# Prefoldin subunit beta and a small binder, one mutant at a time

The target is prefoldin subunit beta, and the binder is a 68-residue miniprotein.

Target sequence: MRSCRDHGVLEGPPLPKAMSELERLQVVVGEVQTARQQVATVRNQVAELEGTIAAVEGQPEGLALHRHLGGVLIEVGDREGLISDLKTSHARLQEHLKRLTEHEARLIEAYETMRKDIEGSA

Starting binder, the first baseline: SLSDEGYILVFVDPEGEVTGVFVVLIAPSPEERRRMLRLLASFMRLYRRRGNRRAYRLFRRAYRRVAQ

Here is the predicted structure of the unmutated complex.
């Protein structure tokens, strides 16, 4: 008894493997798009915080400053301390942006590698 | 973290008038954003009722920045 099924009409790429690779590529494309949006969002937040810090620093010395927390306005007795806290938050946010940008770069590299592998298999 | 609740900074001159309003809201969840918008709207209603057009406009500007 001979096997005649080895190289018939059904010999396209192995169907489960080819589908899995294309599905994985599609997932990575979605991850790249998500990472790009996260970078853009945090970059905008960095810019807004920079503007807030500059605006607070530019306020005249004779102005009272209040901070609203939990439904209550509280006078800020230490403007320099508040500005220092804002600058600390700015540094944390910039560090977050750096990590998001590095993550985006790694996803783009993964996408390029997978795309080349799929093209090489075709 | 500073982003956990967000806060409003309000500058007041010696006469007691609001001269600046700025919001600090870092990487907010959708819930945190909605909560800040409701808070800003409550200040807008307050200053509208008092006839304080300057404070109303300053809080409205802050509201628009958070909503975008």
């Amino acid at each position: 008894m001979r096997s005649c099924r080895d190289h018939g009409v059904l010999e396209g790429p192995p169907l489960p493997k080819a589908m899995s690779e294309l599905e994985r590529l599609q997932v990575v494309v979605g991850e790249v798009q998500t990472a790009r949006q996260q970078v853009a969002t945090v970059r905008n937040q960095v810019a807004e915080l920079e503007g807030t810090i500059a605006a607070v620093e530019g306020q005249p010395e004779g102005l009272a400053l209040h901070r609203h927390l939990g439904g209550v306005l509280i006078e800020v007795g230490d403007r320099e301390g508040l500005i220092s806290d804002l600058k600390t938050s700015h540094a944390r946010l910039q560090e977050h942006l750096k990590r998001l940008t590095e993550h985006e770069a790694r996803l783009i590299e993964a996408y390029e590698t997978m795309r080349k592998d799929i093209e090489g298999s075709a | 973290s500073l982003s956990d609740e967000g806060y409003i900074l309000v500058f007041v001159d010696p006469e007691g008038e609001v001269t600046g309003v700025f919001v600090v809201l870092i990487a907010p969840s959708p819930e945190e954003r909605r909560r800040m918008l409701r808070l800003l709207a409550s200040f807008m209603r307050l200053y509208r009722r008092r006839g304080n057009r300057r404070a109303y406009r300053l809080f409205r500007r802050a509201y628009r920045r958070v909503a975008q």

The structures and the effects on binding described here are all computed by a model; none is measured in a laboratory.

## 1. Positions 13 and 39

Q: The first mutant carries two substitutions in the binder: D to I at position 13 and L to S at position 39. D13 sits in a loop, only marginally near the target's L63. L39, on the first helix, packs against the target's H68. Does the double mutant bind the target more tightly than the baseline?

A: No; binding is predicted to be far weaker, and the baseline stays as it is. The model finds no placement it trusts, so the new contacts can't be read. Serine is smaller and more polar than leucine, which may cost greasy contact with H68, but the pair doesn't show which substitution does the harm.

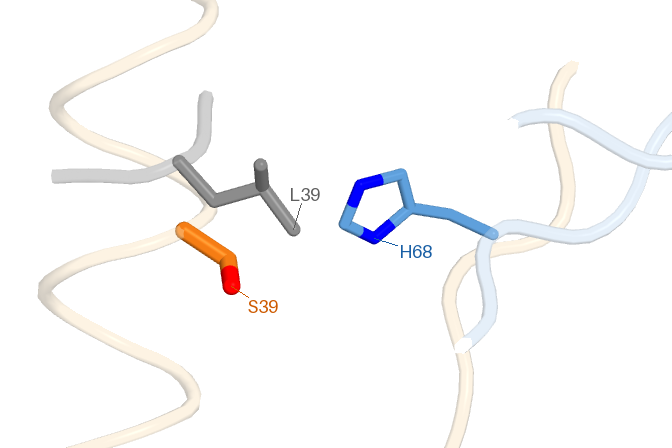
L to S at position 39 beside the target's H68, with the old side chain in gray, the new one in orange and target residues in blue. The close-ups each come from a single predicted structure, whose polar contacts are dashed; the description keeps to bonds found in a majority of the models.

## 2. Position 12

Q: V12 lies on the binder's first strand. Its backbone pairs with the backbone of the target's A64, and its side chain rests on H66. If V to Y at position 12 goes into the binder, is the complex more or less stable?

A: More stable, by a large predicted margin, so Y12 joins the baseline. The backbone pairing with A64 remains. Y12 now also packs on A64, hydrogen-bonds to H66, and makes a backbone hydrogen bond to Q59. Tyrosine probably helps because it offers both a broad ring and a polar hydroxyl, where valine has only a small greasy surface.

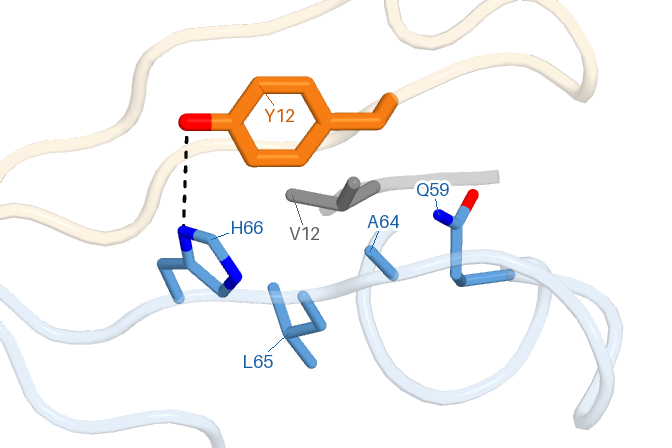
V to Y at position 12, with the target's Q59, A64, L65 and H66.

## 3. Positions 12 and 26

Q: This mutant changes Y to L at position 12 and I to F at position 26. Y12 holds the contacts just described with Q59, A64 and H66; I26, in a loop, packs on the target's S89 and L93. Does the pair improve binding to the target?

A: No, it is predicted to make binding much worse, and Y12 and I26 stay. No reliable pose emerges. Leucine can't form a side-chain hydrogen bond as tyrosine can, which is a likely part of the loss, though the share owed to F26 is unknown.

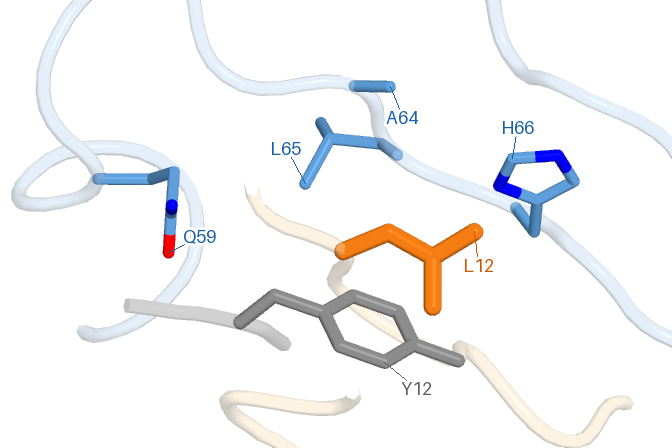
Y to L at position 12, with the target's Q59, A64, L65 and H66.

## 4. Position 20

Q: G20 is on the binder's second strand and has no steady contact with the target. What does G to N at position 20 do to the strength of the complex?

A: Nothing notable, by prediction, and the baseline keeps its glycine. N20 has no steady target contact either, which fits a position that seems to lie outside the interface.

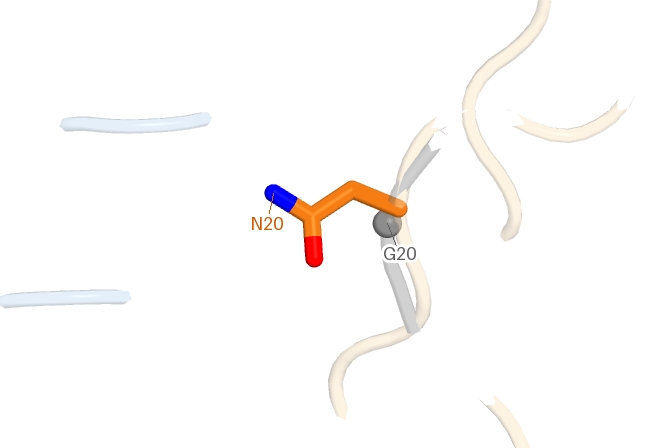
G to N at position 20, where no target residue is close enough to be drawn.

## 5. Position 9

Q: L9, on the first strand, packs on the target's R67 and L82. With L to F at position 9, does the binder hold the target more tightly than the baseline does?

A: No; binding is predicted to be far weaker, and L9 stays. The model can't place this mutant with confidence. Phenylalanine is still greasy but bulkier than leucine, so the likely problem is a lack of room for the ring.

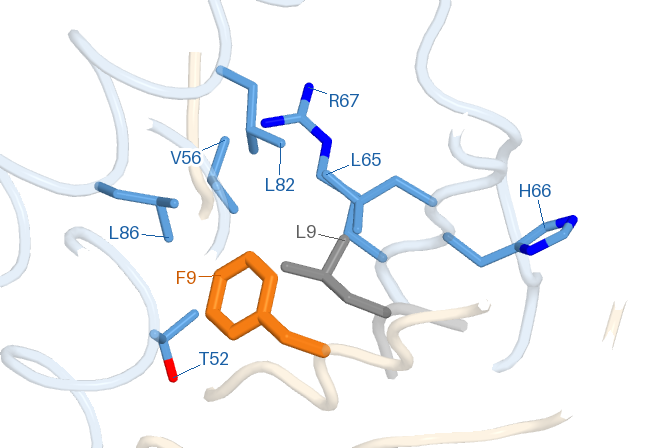
L to F at position 9, with the target's T52, V56, L65, H66, R67, L82 and L86.

## 6. Positions 22 and 27

Q: Two substitutions come together: F to V at position 22 and A to P at position 27. F22, on the second strand, packs on the target's T52 and A55. A27, in a loop, makes a backbone hydrogen bond to Q45. Is the complex more or less stable with both in place?

A: About equally stable, by prediction, so neither is carried forward. V22 still touches T52 but loses A55, and P27 has no steady contact. Elsewhere, the binder's Y7 picks up L86 while V24 lets go of it. Gains and losses may simply offset each other.

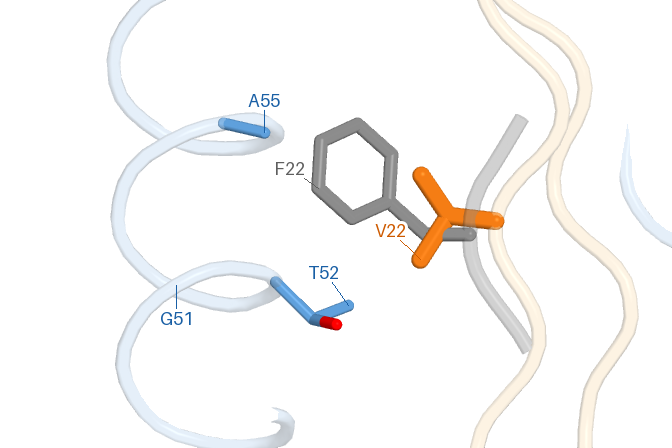
F to V at position 22, with the target's G51, T52 and A55.

## 7. Position 12 again

Q: Y12 still packs on A64 and H66, with hydrogen bonds to Q59, A64 and H66. Does Y to M at position 12 improve binding?

A: No, it is expected to make binding much worse, and Y12 stays. M12 keeps the backbone pairing with A64 and some packing on H66, but the hydrogen bonds to Q59 and H66 are gone. Methionine is large and greasy yet lacks a hydroxyl, which suggests that size alone can't replace tyrosine here.

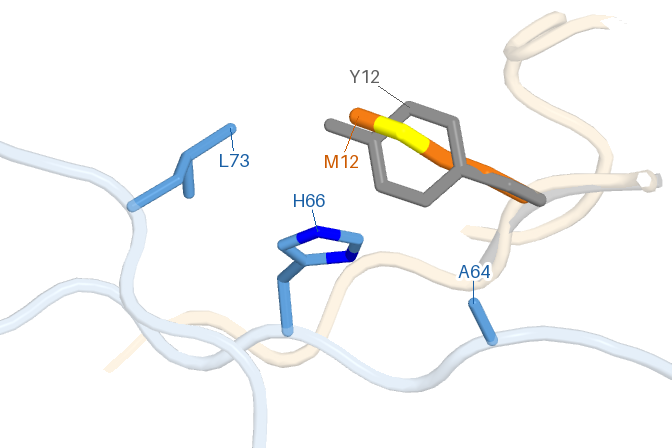
Y to M at position 12, with the old binder laid onto the new pose and the target's A64, H66 and L73 drawn.

## 8. Positions 26 and 65

Q: This mutant combines I to F at position 26 with R to H at position 65. I26 packs on the target's S89 and L93. R65, on the binder's second helix, forms a salt bridge with E48. What do the two do to the strength of the complex?

A: They weaken it, by prediction, and the baseline is unchanged. F26 keeps S89 but not L93, and H65 is left with only a marginal contact to E48. Y12 also loses its hydrogen bonds to Q59 and H66. Losing arginine's firm positive charge opposite an acidic residue is a plausible cost, but the pair hides how much each substitution contributes.

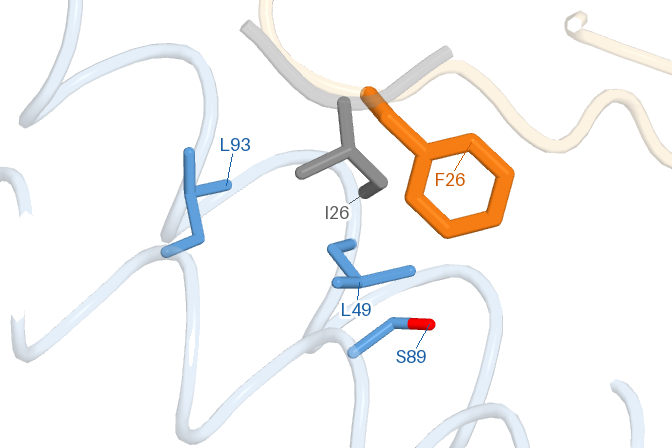
I to F at position 26, with the target's L49, S89 and L93.

## 9. Positions 26 and 65 again

Q: Now I to W at position 26 is paired with R to N at position 65. The old residues are the same: I26 against S89 and L93, R65 bridged to E48. Does this double mutant bind more tightly than the baseline?

A: No; binding is predicted to be far weaker, and I26 and R65 remain. There is no dependable pose to inspect. Asparagine has no charge to offer E48, and tryptophan is much bulkier than isoleucine; either could be at fault.

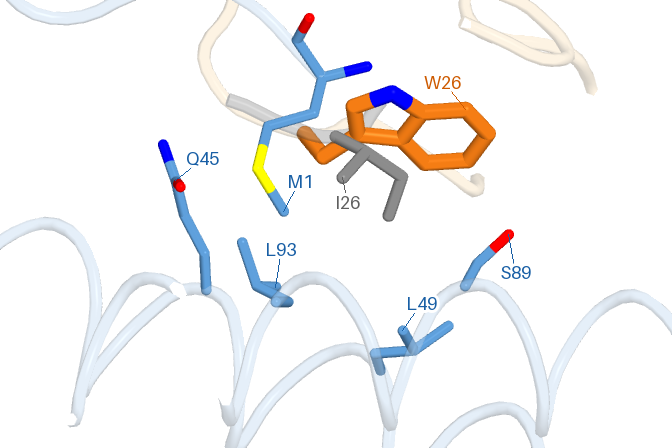
I to W at position 26, with the target's M1, Q45, L49, S89 and L93.

## 10. Position 11

Q: F11, on the first strand, packs on the target's A55, V56, Q59 and L65. If F to W at position 11 goes in, is the complex more or less stable?

A: Less stable, by a wide predicted margin, so F11 stays. W11 still packs on V56, Q59 and L65 and adds L63, but it gives up A55. Next door, Y12 loses its hydrogen bonds to Q59 and H66. The larger ring system probably disturbs its surroundings more than its extra contact repays.

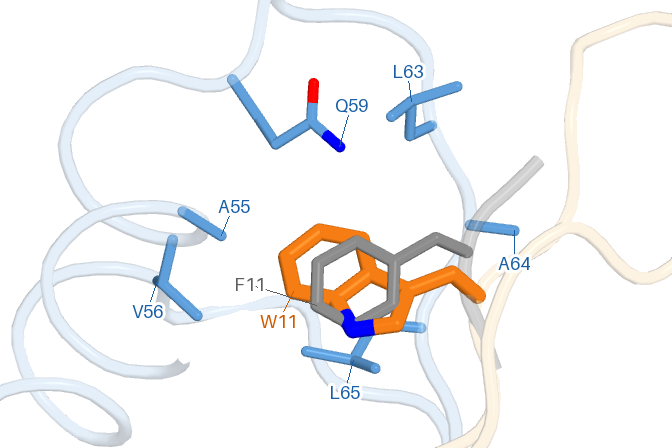
F to W at position 11, with the target's A55, V56, Q59, L63, A64 and L65.

## 11. Position 24

Q: V24, on the second strand, packs on the target's L86. Does V to T at position 24 improve binding?

A: No, it is predicted to make binding much worse, and V24 stays. The model gives no pose worth reading. Threonine is close to valine in size but carries a polar hydroxyl, a likely poor match for greasy L86.

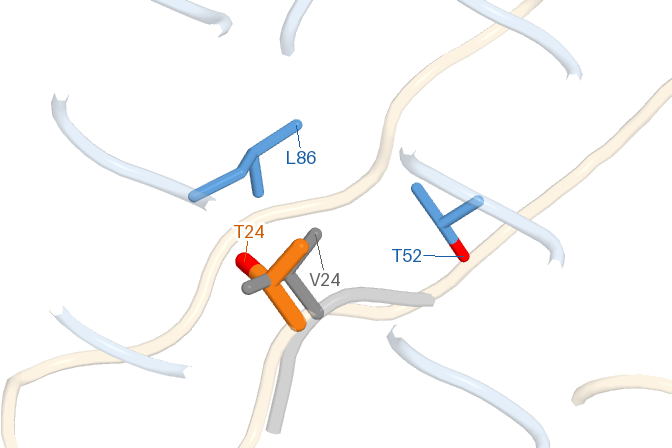
V to T at position 24, with the target's T52 and L86.

## 12. Positions 9 and 22

Q: L to P at position 9 arrives with F to Y at position 22. L9 packs on R67 and L82 of the target; F22 packs on T52 and A55. What do they do to the strength of the complex?

A: They weaken it greatly, by prediction, and neither is kept. P9 holds on to L82 but loses R67. Y22 keeps both its contacts and adds V56, yet Y12 loses its hydrogen bonds to Q59 and H66. Proline tends to disrupt strands, so it is the likelier culprit, though the pair can't prove it.

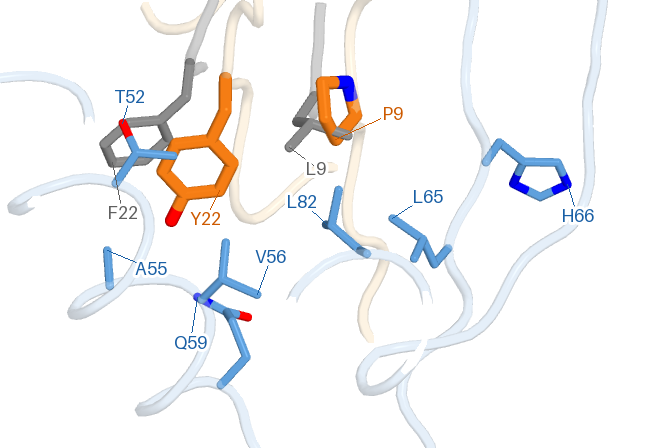
L to P at position 9 and F to Y at position 22, with the target's T52, A55, V56, Q59, L65, H66 and L82.

## 13. Position 28

Q: P28 sits in a loop with only a slight contact to the target's Q45. Is the mutant with P to S at position 28 a tighter binder than the baseline?

A: No; binding is predicted to be weaker, and P28 stays. S28 has no steady target contact. So slight a loss hardly explains the result.

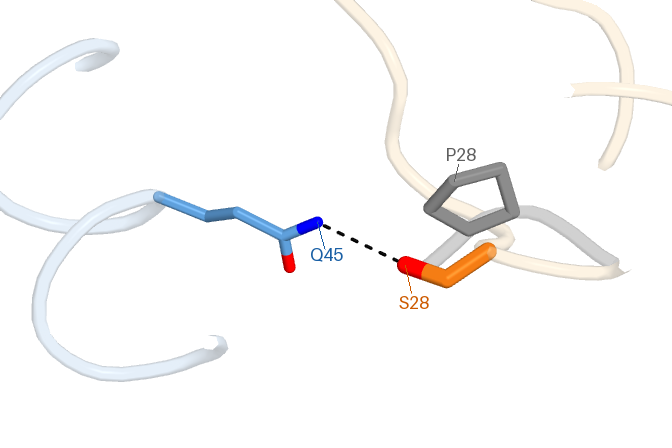
P to S at position 28, beside the target's Q45.

## 14. Positions 5 and 26

Q: Here E to Y at position 5 joins I to M at position 26. E5, in a loop, packs on the target's L69, and I26 on S89 and L93. Is the complex more or less stable with both?

A: Much less stable, by prediction, so E5 and I26 stay. Y5 has no steady contact, M26 keeps only S89, and Y12 again loses its hydrogen bonds to Q59 and H66. The losses fit the outcome, but they can't be divided between the two substitutions.

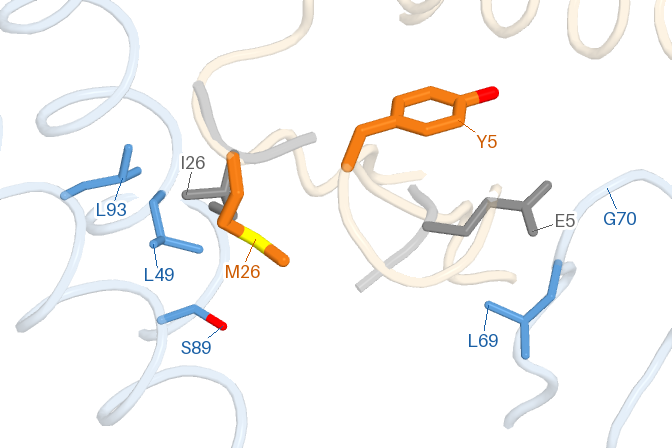
E to Y at position 5 and I to M at position 26, with the target's L49, L69, G70, S89 and L93.

## 15. Positions 8 and 14

Q: I8, on the first strand, pairs backbone to backbone with the target's H68. P14, in a loop, packs on L63. Does combining I to T at position 8 with P to L at position 14 improve binding?

A: No, binding is predicted to become much worse, and the baseline holds. Yet T8 keeps the pairing with H68, and L14 still packs on L63. The contacts offer no explanation.

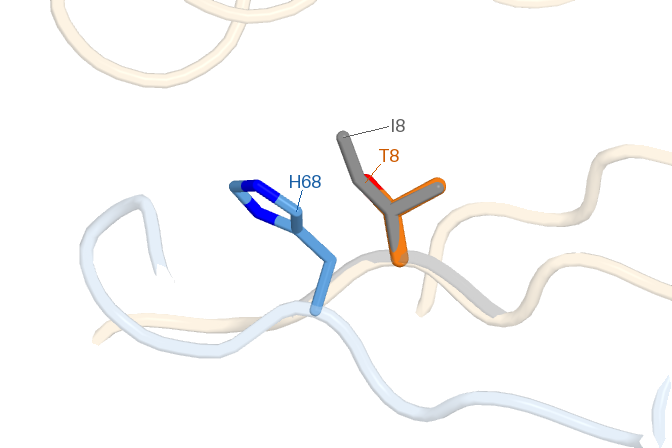
I to T at position 8, beside the target's H68.

## 16. Positions 10 and 55

Q: This mutant pairs V to I at position 10 with A to R at position 55. V10, on the first strand, pairs backbone to backbone with the target's H66. The binder's own A55, on its second helix, has no steady target contact. What do the two do to the strength of the complex?

A: They strengthen it, by a large predicted margin, and both enter the baseline. I10 keeps the pairing with H66, and R55 still touches nothing steadily. Elsewhere, L39 gains packing on H68 while I26 loses L93. These small shifts don't clearly explain so large a gain, and neither substitution can claim it alone.

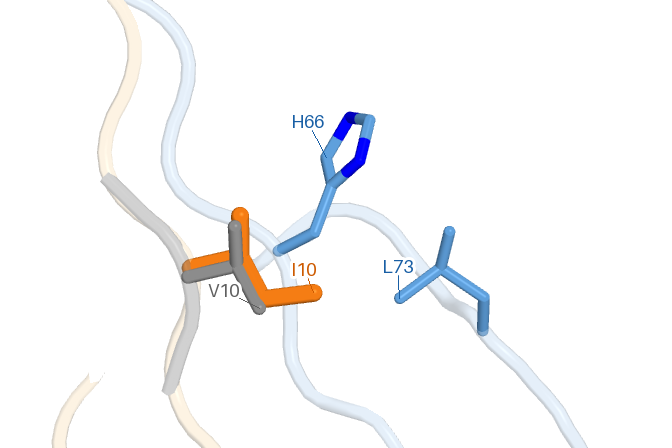
V to I at position 10, with the target's H66 and L73.

## The final design

The last baseline is the best design overall, predicted to bind far better than the start. It carries Y12, I10 and R55.

Final binder: SLSDEGYILIFYDPEGEVTGVFVVLIAPSPEERRRMLRLLASFMRLYRRRGNRRRYRLFRRAYRRVAQ

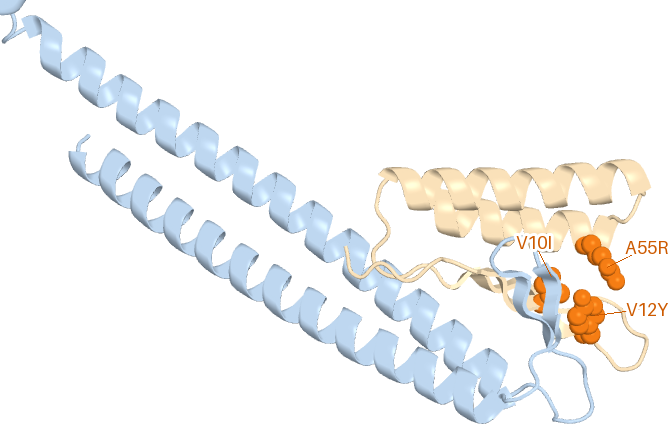
The whole final complex, with the target in pale blue, the binder in pale orange and the side chains that differ from the start as orange spheres.

## What this target wants from a binder

The first strand carries most of the interface. Its backbone pairs with A64, H66 and H68 of the target, and its side chains do much of the packing. Position 12 gives the clearest lesson: the predictions favor tyrosine over valine and methionine, each compared directly, and leucine also fares badly, though only alongside another substitution.

At position 9 they favor leucine, which suits R67 and L82; phenylalanine alone does badly, and so does proline in a pair. At position 11, phenylalanine is preferred to the larger tryptophan. On the second strand, position 24 calls for a greasy side chain such as valine against L86, while position 22 seems more tolerant.

Other advice is less certain. Isoleucine at position 26 and arginine at position 65, facing E48, look worth keeping, but their replacements are only ever tested in combination. Isoleucine at position 10 and arginine at position 55 are favored as a pair. In general, the predictions warn against extra bulk at positions 9 and 11, polar groups against L86, and any change that costs Y12 its hydrogen bonds.